# Substitutions in an antibody Fv directed at a reverse transcriptase domain-containing protein

Target sequence: MLHMPSLDITTSTESPNEAASTGRRKAREFNFEKWNARITDLRKQVEELFEIKYAQAIKAKGPVSVPYPLFQSHVEDLYVEGLPEGIPFRRPSTYGIPRLERILLAKERIRFVIKK

Starting Fv: VH: QVQLQESGPGLVKPSETLSLTCTVSGGSIDLISYSWGWIRQPPGKGLEWIGSIFHGGYTLYNPSLKSRVTISVDTSKNQFSLKMNSMTAADTAVYYCARSPNYGFNDGPDNEDEEQPYWGQGTLVTVSS VL: QSALTQPPSVSGAPGQRVAISCTGSSANIGPIYNVHWYQQLPRTAPKLLIYGSDLRASGVPDRFSGSQSGTSASLVITGLQPEDEADYFCQSDLNGGAEAVFGTGTKVTVL

A model of the two together, with the target as the first chain:
């Protein structure tokens, strides 16, 4: 069973030739450009949030990239607290808009935990 | 489980138009979560993305091919198609159709099948006079 | 033609570690872009190994791992097995997955 996204993007950006080939109604069609701009912006915001929180956890003074593979392979010692229920910790580029928005709403609760 | 199957002619004459169809089973083509693409591979060479069609009929094409490529969808038959004009010998390749997840629409920790691309088996198209 | 750059070949003995690089630019590899990795055996369709830059596809052994840093991505195979001899290619995932840029491909040889 497939899960449908909750986004409502209804404007068409297709050229006349492409629209003719699809045969779909123009009004309320998916607006790819608006969707792409929104998700790109949100992914940047969440990536920055994670970098800031990670830097705090390792007591770094500047921007620090999150070593995501380590968080995939060392879950007992490296993990993230405060993510909204049901959201696994992953690269923000793998999240959709609903997850990205929920993470940003919870930003003050997010903490990186590095044991040992 | 989604399955994709390419169909169309295996031989095309130079300057003519290639027309391929991908039939999708085990899942609907009319879903915002996916884009539906065509990729080709000349024998012994690498992979080249041709173009994709997204929910609502939005299309993107490889800039080097876009002047002669059209991708369309027929939701009533659960199929999408490739037309490529002005074929030359350089267009001889295995042509694949594929479903690519739009990671932006994954709303939960659920179904890994929704997070993975799926490819058809491929069909060889030879351009020869 | 903006293919991602991979070494043409790498090799290793059984049990060894090999790494395959995938080099792009800020326009196709970075924090907002995904990189996927495929294994291709002769005369077969590509098989997904890694998606989202570092997530293993279903059924892929954990000796395969992916990572991304800066404008490059990497596939690492540890415990190299004879059946790992194949072509490997990366793909960046643009515009929410609607657009793909493929790597030049790497042949892995098991000695």
């Amino acid at each position: 069973m497939l899960h449908m996204p909750s986004l409502d993007i209804t404007t068409s950006t297709e050229s006349p030739n492409e629209a003719a080939s699809t045969g779909r109604r123009k009004a309320r069609e998916f607006n790819f450009e608006k969707w792409n701009a929104r998700i790109t912006d949100l992914r940047k915001q969440v990536e920055e949030l994670f970098e800031i929180k990670y830097a705090q956890a390792i007591k770094a003074k500047g921007p620090v990239s999150v070593p995501y593979p380590l968080f995939q392979s060392h879950v007992e010692d490296l993990y993230v607290e405060g993510l909204p229920e049901g959201i696994p910790f992953r690269r923000p580029s793998t999240y959709g808009i609903p997850r990205l928005e929920r993470i940003l709403l919870a930003k003050e609760r997010i903490r990186f935990v590095i044991k040992k | 489980q989604v399955q994709l199957q390419e169909s169309g002619p295996g031989l095309v004459k130079p300057s003519e138009t290639l027309s391929l169809t991908c039939t999708v089973s085990g899942g609907s083509i009319d879903l915002i979560s996916y884009s539906w693409g065509w990729i080709r591979q000349p024998p012994g060479k690498g992979l080249e993305w041709i173009g994709s069609i997204f929910h609502g009929g939005y299309t993107l094409y490889n800039p080097s091919l876009k002047s002669r490529v059209t991708i369309s969808v027929d939701t009533s038959k659960n199929q999408f198609s490739l037309k490529m004009n002005s074929m030359t010998a350089a267009d001889t390749a295995v042509y694949y159709c594929a479903r690519s997840p739009n990671y932006g629409f994954n709303d939960g920790p659920d179904n890994e099948d929704e997070e993975q691309p799926y490819w058809g088996q491929g069909t060889l198209v030879t351009v020869s006079s | 033609q903006s293919a991602l750059t991979q070494p043409p070949s790498v090799s290793g003995a059984p049990g060894q570690r090999v790494a395959i690089s995938c080099t792009g630019s800020s326009a196709n590899i970075g924090p907002i872009y995904n990189v996927h990795w495929y294994q291709q055996l002769p005369r077969t369709a590509p098989k997904l190994l890694i998606y989202g830059s570092d997530l293993r596809a279903s059924g892929v052994p954990d000796r395969f791992s992916g990572s991304q840093s800066g404008t490059s991505a990497s596939l690492v195979i540890t415990g190299l097995q004879p059946e790992d001899e194949a072509d490997y290619f990366c793909q960046s995932d643009l515009n929410g997955g609607a657009e793909a840029v493929f790597g030049t491909g790497t042949k892995v040889t098991v000695l």

The target is a reverse transcriptase domain-containing protein from Tetrapoda, possibly a single domain of it. The site comprises an aromatic patch (Phe30, Phe32, Trp35), a helical face running from Asn36 to Glu51, and an arginine-rich stretch from Arg90 to Arg102. Structures and outcomes alike are computed rather than measured, so every verdict is a prediction resting on a modeled interface score.

Antibody residues carry the prefix H: (heavy) or L: (light), and target residues carry none. Numbering is sequential along each chain. Each mutant is compared with the working design, the best so far, which only a superior mutant replaces.

## H:D110Y

H:D110Y, in CDR-H3, is level with the starting design by the score. Aspartate and tyrosine both merely graze Arg99. The pose shifts and brings L:Leu55 against Gln72, without net benefit.

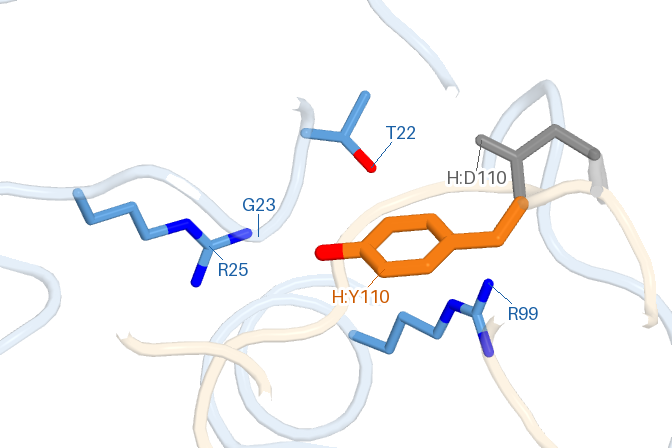
H:D110Y near Arg25 and Arg99, with the old side chain in gray (overlaid on the new pose), the new one in orange and target residues in blue. Here and below, any dashes link polar atoms that lie close in one sampled model; some don't hold up in repeat predictions, and the text doesn't count them.

## H:G57F

H:G57F, in CDR-H2, is inferior by the score. The glycine has no stable target contact, and the mutant cannot be placed reliably, so contacts offer no explanation.

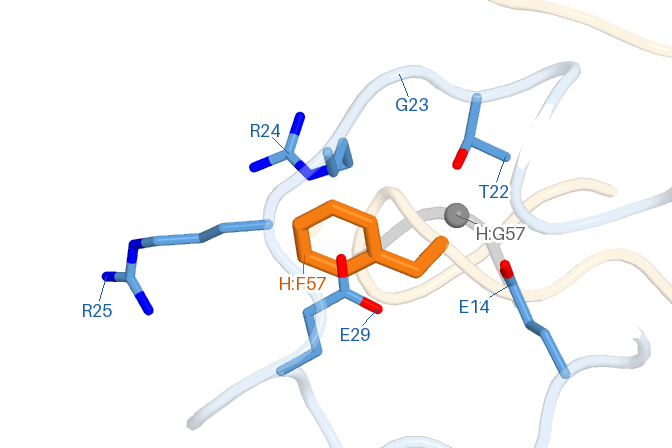
H:G57F overlaid on the earlier pose, near Arg24, Arg25 and Glu29.

## H:G56H

The score is essentially unchanged by H:G56H. Histidine reaches Phe30 from a CDR-H2 position that had no lasting contact, but L:Ala98 leaves Phe32 as the pose shifts, perhaps offsetting the gain.

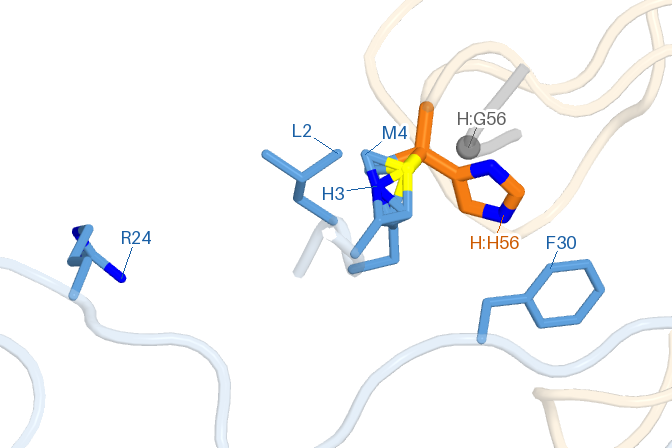
H:G56H with Arg24 and Phe30.

## H:D30E, H:G56I and H:Y61H

Together, H:D30E, H:G56I and H:Y61H score about the same as the working design. H:Ile56 meets Phe30 and H:Glu115 gains a salt bridge to Arg99, while the other two positions remain without steady contacts. Neither mutant that reaches Phe30 from H:56 shows an advantage.

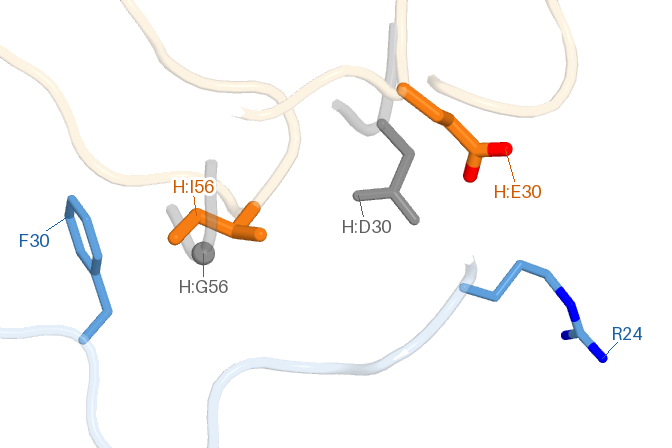
H:G56I and H:D30E with Arg24 and Phe30.

## H:Y58F

By the score, H:Y58F is inferior. Without its hydroxyl, this CDR-H2 ring moves from Phe32 to Arg28, Glu29 and Phe30 in a shifted pose. The exchange of partners does not by itself explain the loss.

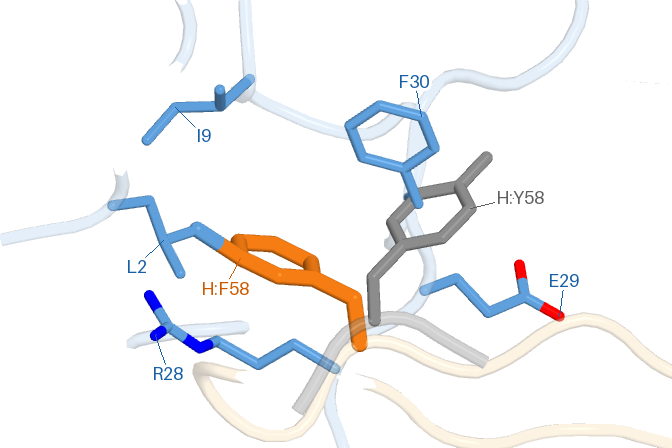
H:Y58F with Arg28, Glu29 and Phe30, the old binder overlaid on the new pose.

## H:G104P

The CDR-H3 substitution H:G104P is inferior by the score. Proline touches Trp35, but the glycine's backbone hydrogen bond with Ile97 disappears, and H:Phe54 loses Phe30. A rigid residue lacking an amide hydrogen probably suits this part of the loop poorly.

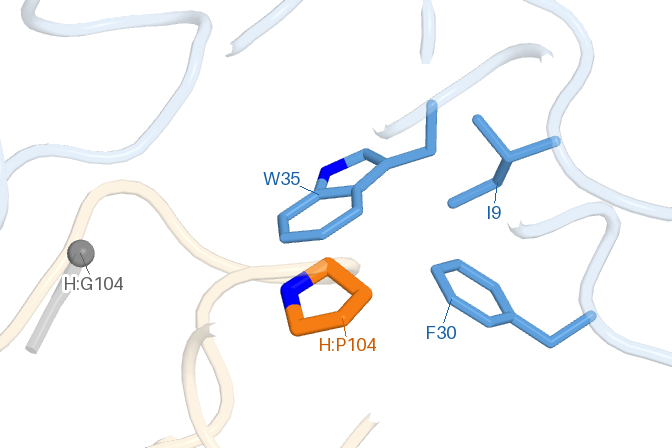
H:G104P with Phe30 and Trp35, the old binder overlaid on the new pose.

## H:F54L

H:F54L leaves the score about where it was. Leucine keeps the phenylalanine's contact with Phe32 but not Phe30, while L:Asn95 settles against Asn36. An aromatic ring appears dispensable at this CDR-H2 position.

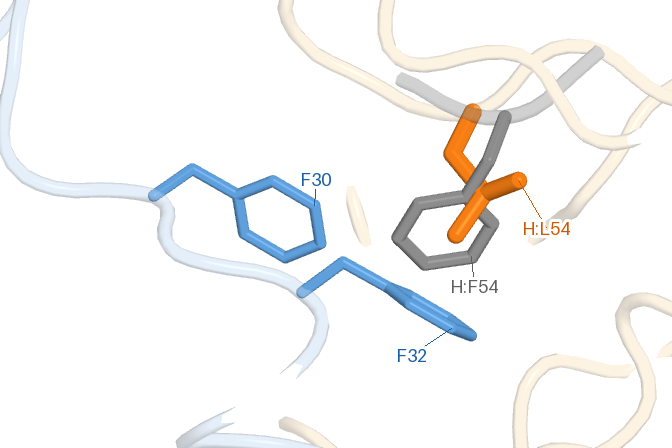
H:F54L with Phe30 and Phe32.

## L:Y33H

L:Y33H, in CDR-L1, is superior by the score and becomes the working design. Whereas tyrosine only brushes Arg91 and Ser93, histidine makes a backbone hydrogen bond to Arg91, and L:Leu55 meets Gln72. Since the bond uses the backbone, the benefit may reflect the altered pose more than the imidazole itself.

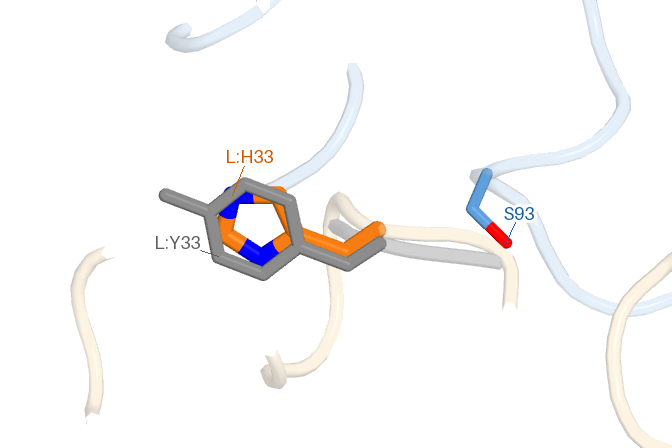
L:Y33H with Ser93.

## H:I53L

The H:I53L mutant is inferior by the score. Neither isomer steadily contacts the target, so the effect seems indirect. As the pose shifts, Arg91 loses its contacts with L:His33, L:Ser53 and L:Gln68. Its new salt bridge with L:Asp54 and a backbone hydrogen bond from L:Ile32 to Arg43 apparently fail to compensate.

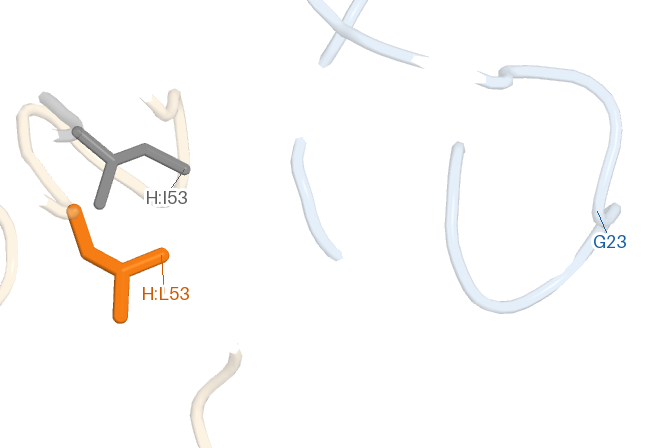
H:I53L with Gly23.

## H:G104F

H:G104F is superior by the score and is carried forward. In place of the backbone hydrogen bond that glycine now makes to Trp35, the phenyl ring lies against Phe30, Phe32, Trp35, Asn36 and Ile39, plausibly filling a largely hydrophobic pocket. Neighboring H:Tyr103 transfers its backbone hydrogen bond from Gly96 to Ile97. The gain comes even though L:His33 and L:Gln68 lose their hydrogen bonds to Arg91.

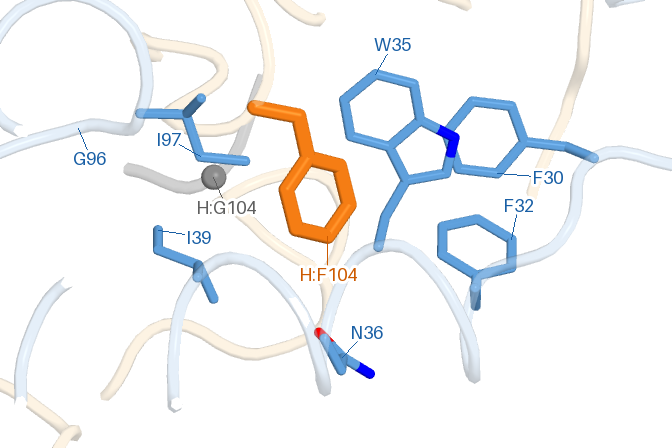
H:G104F with Phe30, Phe32, Trp35, Asn36 and Ile39.

## H:F104D

By the score, H:F104D is far inferior. Of the ring's partners, aspartate retains only Trp35, to which it hydrogen-bonds, and H:Tyr103 loses its bond with Ile97. A small charged group is probably costly to desolvate in such nonpolar surroundings.

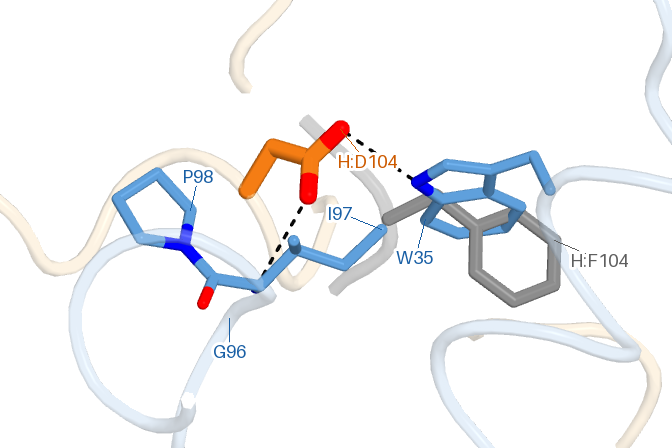
H:F104D with Trp35, Gly96 and Ile97, the old binder overlaid on the new pose.

## H:Y103I

H:Y103I yields a mutant inferior by the score. Tyrosine rests on Tyr95 and Gly96 and bonds to the Ile97 backbone, whereas isoleucine only skims Ile39, Arg43, Gly96 and Ile97. H:Phe54 also loses Phe32, and L:Ile32 loses Thr40. Hydrophobicity alone seems unable to replace the flat ring.

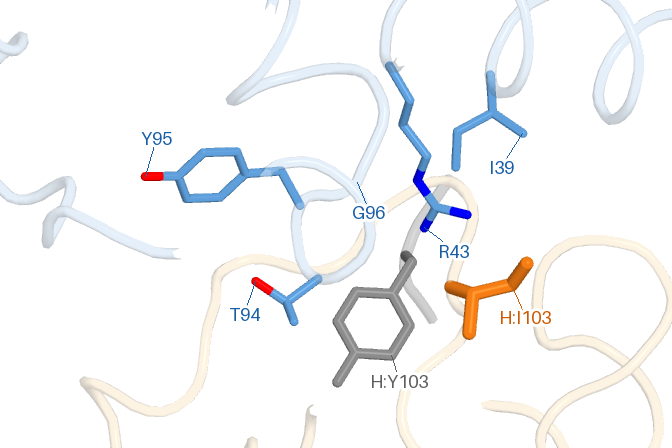
H:Y103I with Ile39, Arg43, Tyr95 and Gly96.

## H:N106L

H:N106L, in CDR-H3, is superior by the score and joins the working design. Asparagine has only glancing contact with Pro98, as leucine has with Gly96 and Pro98. Elsewhere, Arg91 exchanges a salt bridge with L:Asp54 for a hydrogen bond with L:Gln68. These contacts do not clearly account for the gain.

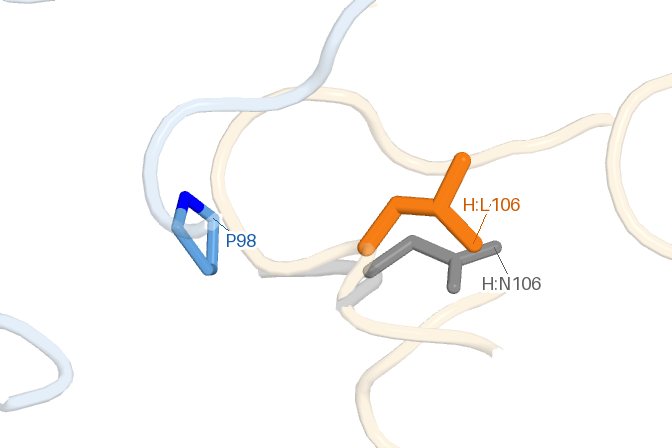
H:N106L with Pro98.

## H:I32R, L:P31R and L:H33Y

The combination of H:I32R, L:P31R and L:H33Y is superior by the score, and all three are retained. Where proline only grazed Arg91 and Ser93, L:Arg31 forms salt bridges with Glu47 and Glu51, one helical turn apart. H:32 has no steady contact before or after, and the restored L:Tyr33 just brushes Ser93. In the shifted pose, H:Asp110 meets Pro88 and L:Asp54 meets Pro69. Charge pairing is a plausible contributor, but no mutant isolates any one of these substitutions.

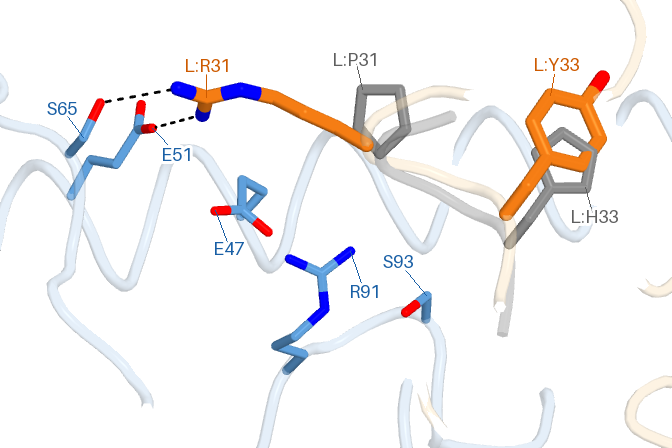
L:P31R and L:H33Y with Glu47, Glu51, Arg91 and Ser93.

## H:F104I

H:F104I is far inferior by the score. Isoleucine contacts Phe30, Trp35 and Ile97 but gives up Phe32, Asn36 and Ile39, and H:Phe105 loses Trp35. Although hydrophobic, the branched side chain apparently lacks the reach and shape of the ring.

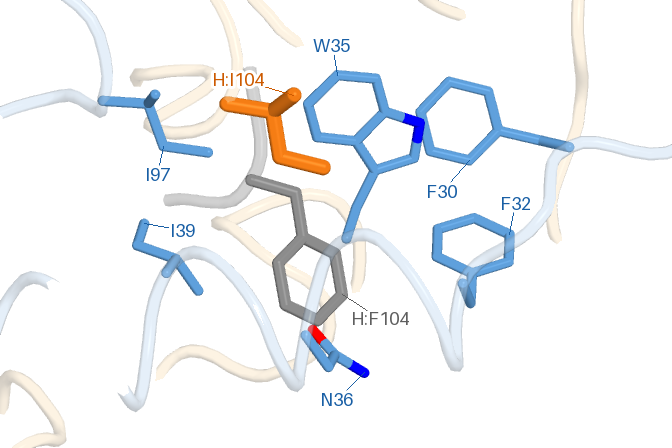
H:F104I with Phe30, Phe32, Trp35 and Ile97.

## H:Y103N

The score places H:Y103N far below the working design. Asparagine preserves the backbone hydrogen bond with Ile97 but loses the packing against Thr94, Tyr95 and Gly96, and H:Gly108 no longer bonds to Arg99. The backbone link alone therefore seems insufficient.

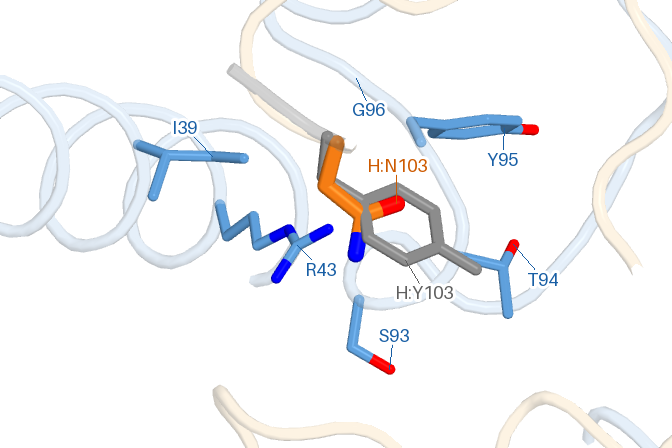
H:Y103N with Thr94, Tyr95 and Gly96.

## H:F104A

With H:F104A, the mutant is greatly inferior by the score. Alanine reaches only Trp35, which H:Phe105 ceases to contact. Truncating the ring to a methyl group presumably leaves most of the pocket empty.

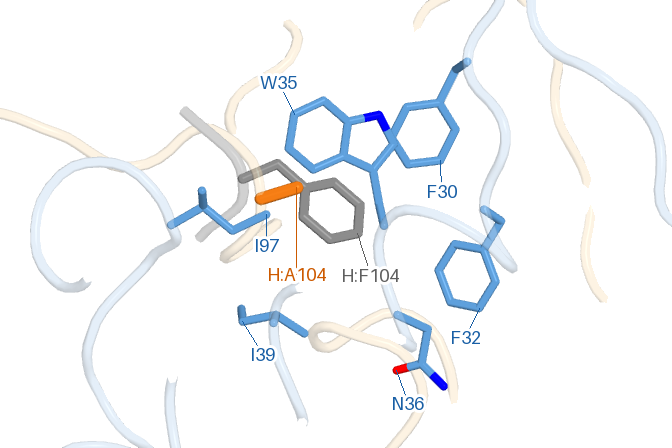
H:F104A with Phe30, Phe32, Trp35 and Ile39.

## The resulting design and the preferences of the site

The best design carries H:I32R, H:G104F, H:N106L and L:P31R, with L:33 back at its original tyrosine. It is far superior to the starting Fv by the score, and its interface is predicted with confidence.

Final Fv: VH: QVQLQESGPGLVKPSETLSLTCTVSGGSIDLRSYSWGWIRQPPGKGLEWIGSIFHGGYTLYNPSLKSRVTISVDTSKNQFSLKMNSMTAADTAVYYCARSPNYFFLDGPDNEDEEQPYWGQGTLVTVSS VL: QSALTQPPSVSGAPGQRVAISCTGSSANIGRIYNVHWYQQLPRTAPKLLIYGSDLRASGVPDRFSGSQSGTSASLVITGLQPEDEADYFCQSDLNGGAEAVFGTGTKVTVL

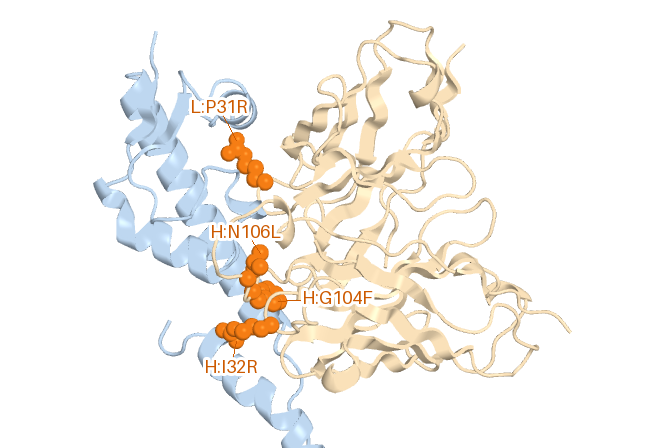
The final complex, with the target in pale blue, the binder in pale orange and side chains that differ from the start as orange spheres.

Above all, the predictions favor an aromatic core in CDR-H3. Phenylalanine at H:104 occupies the pocket around Trp35, supported by H:Phe105, and tyrosine at H:103 covers Thr94 to Gly96 while its backbone bonds to Ile97. H:Phe54, H:Tyr58, H:Leu60, L:Asn95 and L:Ala98 surround the aromatic patch, with leucine tolerated at H:54. Leucine is preferred to asparagine at H:106, for unclear reasons.

Around this core, the favored model shows complementary charges. H:Asp107, H:Asp110 and H:Glu115 engage the cluster of Arg90, Arg99 and Arg102, although tyrosine was tolerated at H:110 in the starting design. L:Arg31, tested only in combination, pairs with Glu47 and Glu51. Nearby, L:Ile32 lies against Thr40 and Arg43, and L:Asn34 hydrogen-bonds to Ser93.

The predictions disfavor small, acidic, β-branched or proline residues at H:104 and isoleucine or asparagine at H:103. They also counsel caution in CDR-H2, where phenylalanine at H:57 and even the conservative H:I53L and H:Y58F are inferior by the score.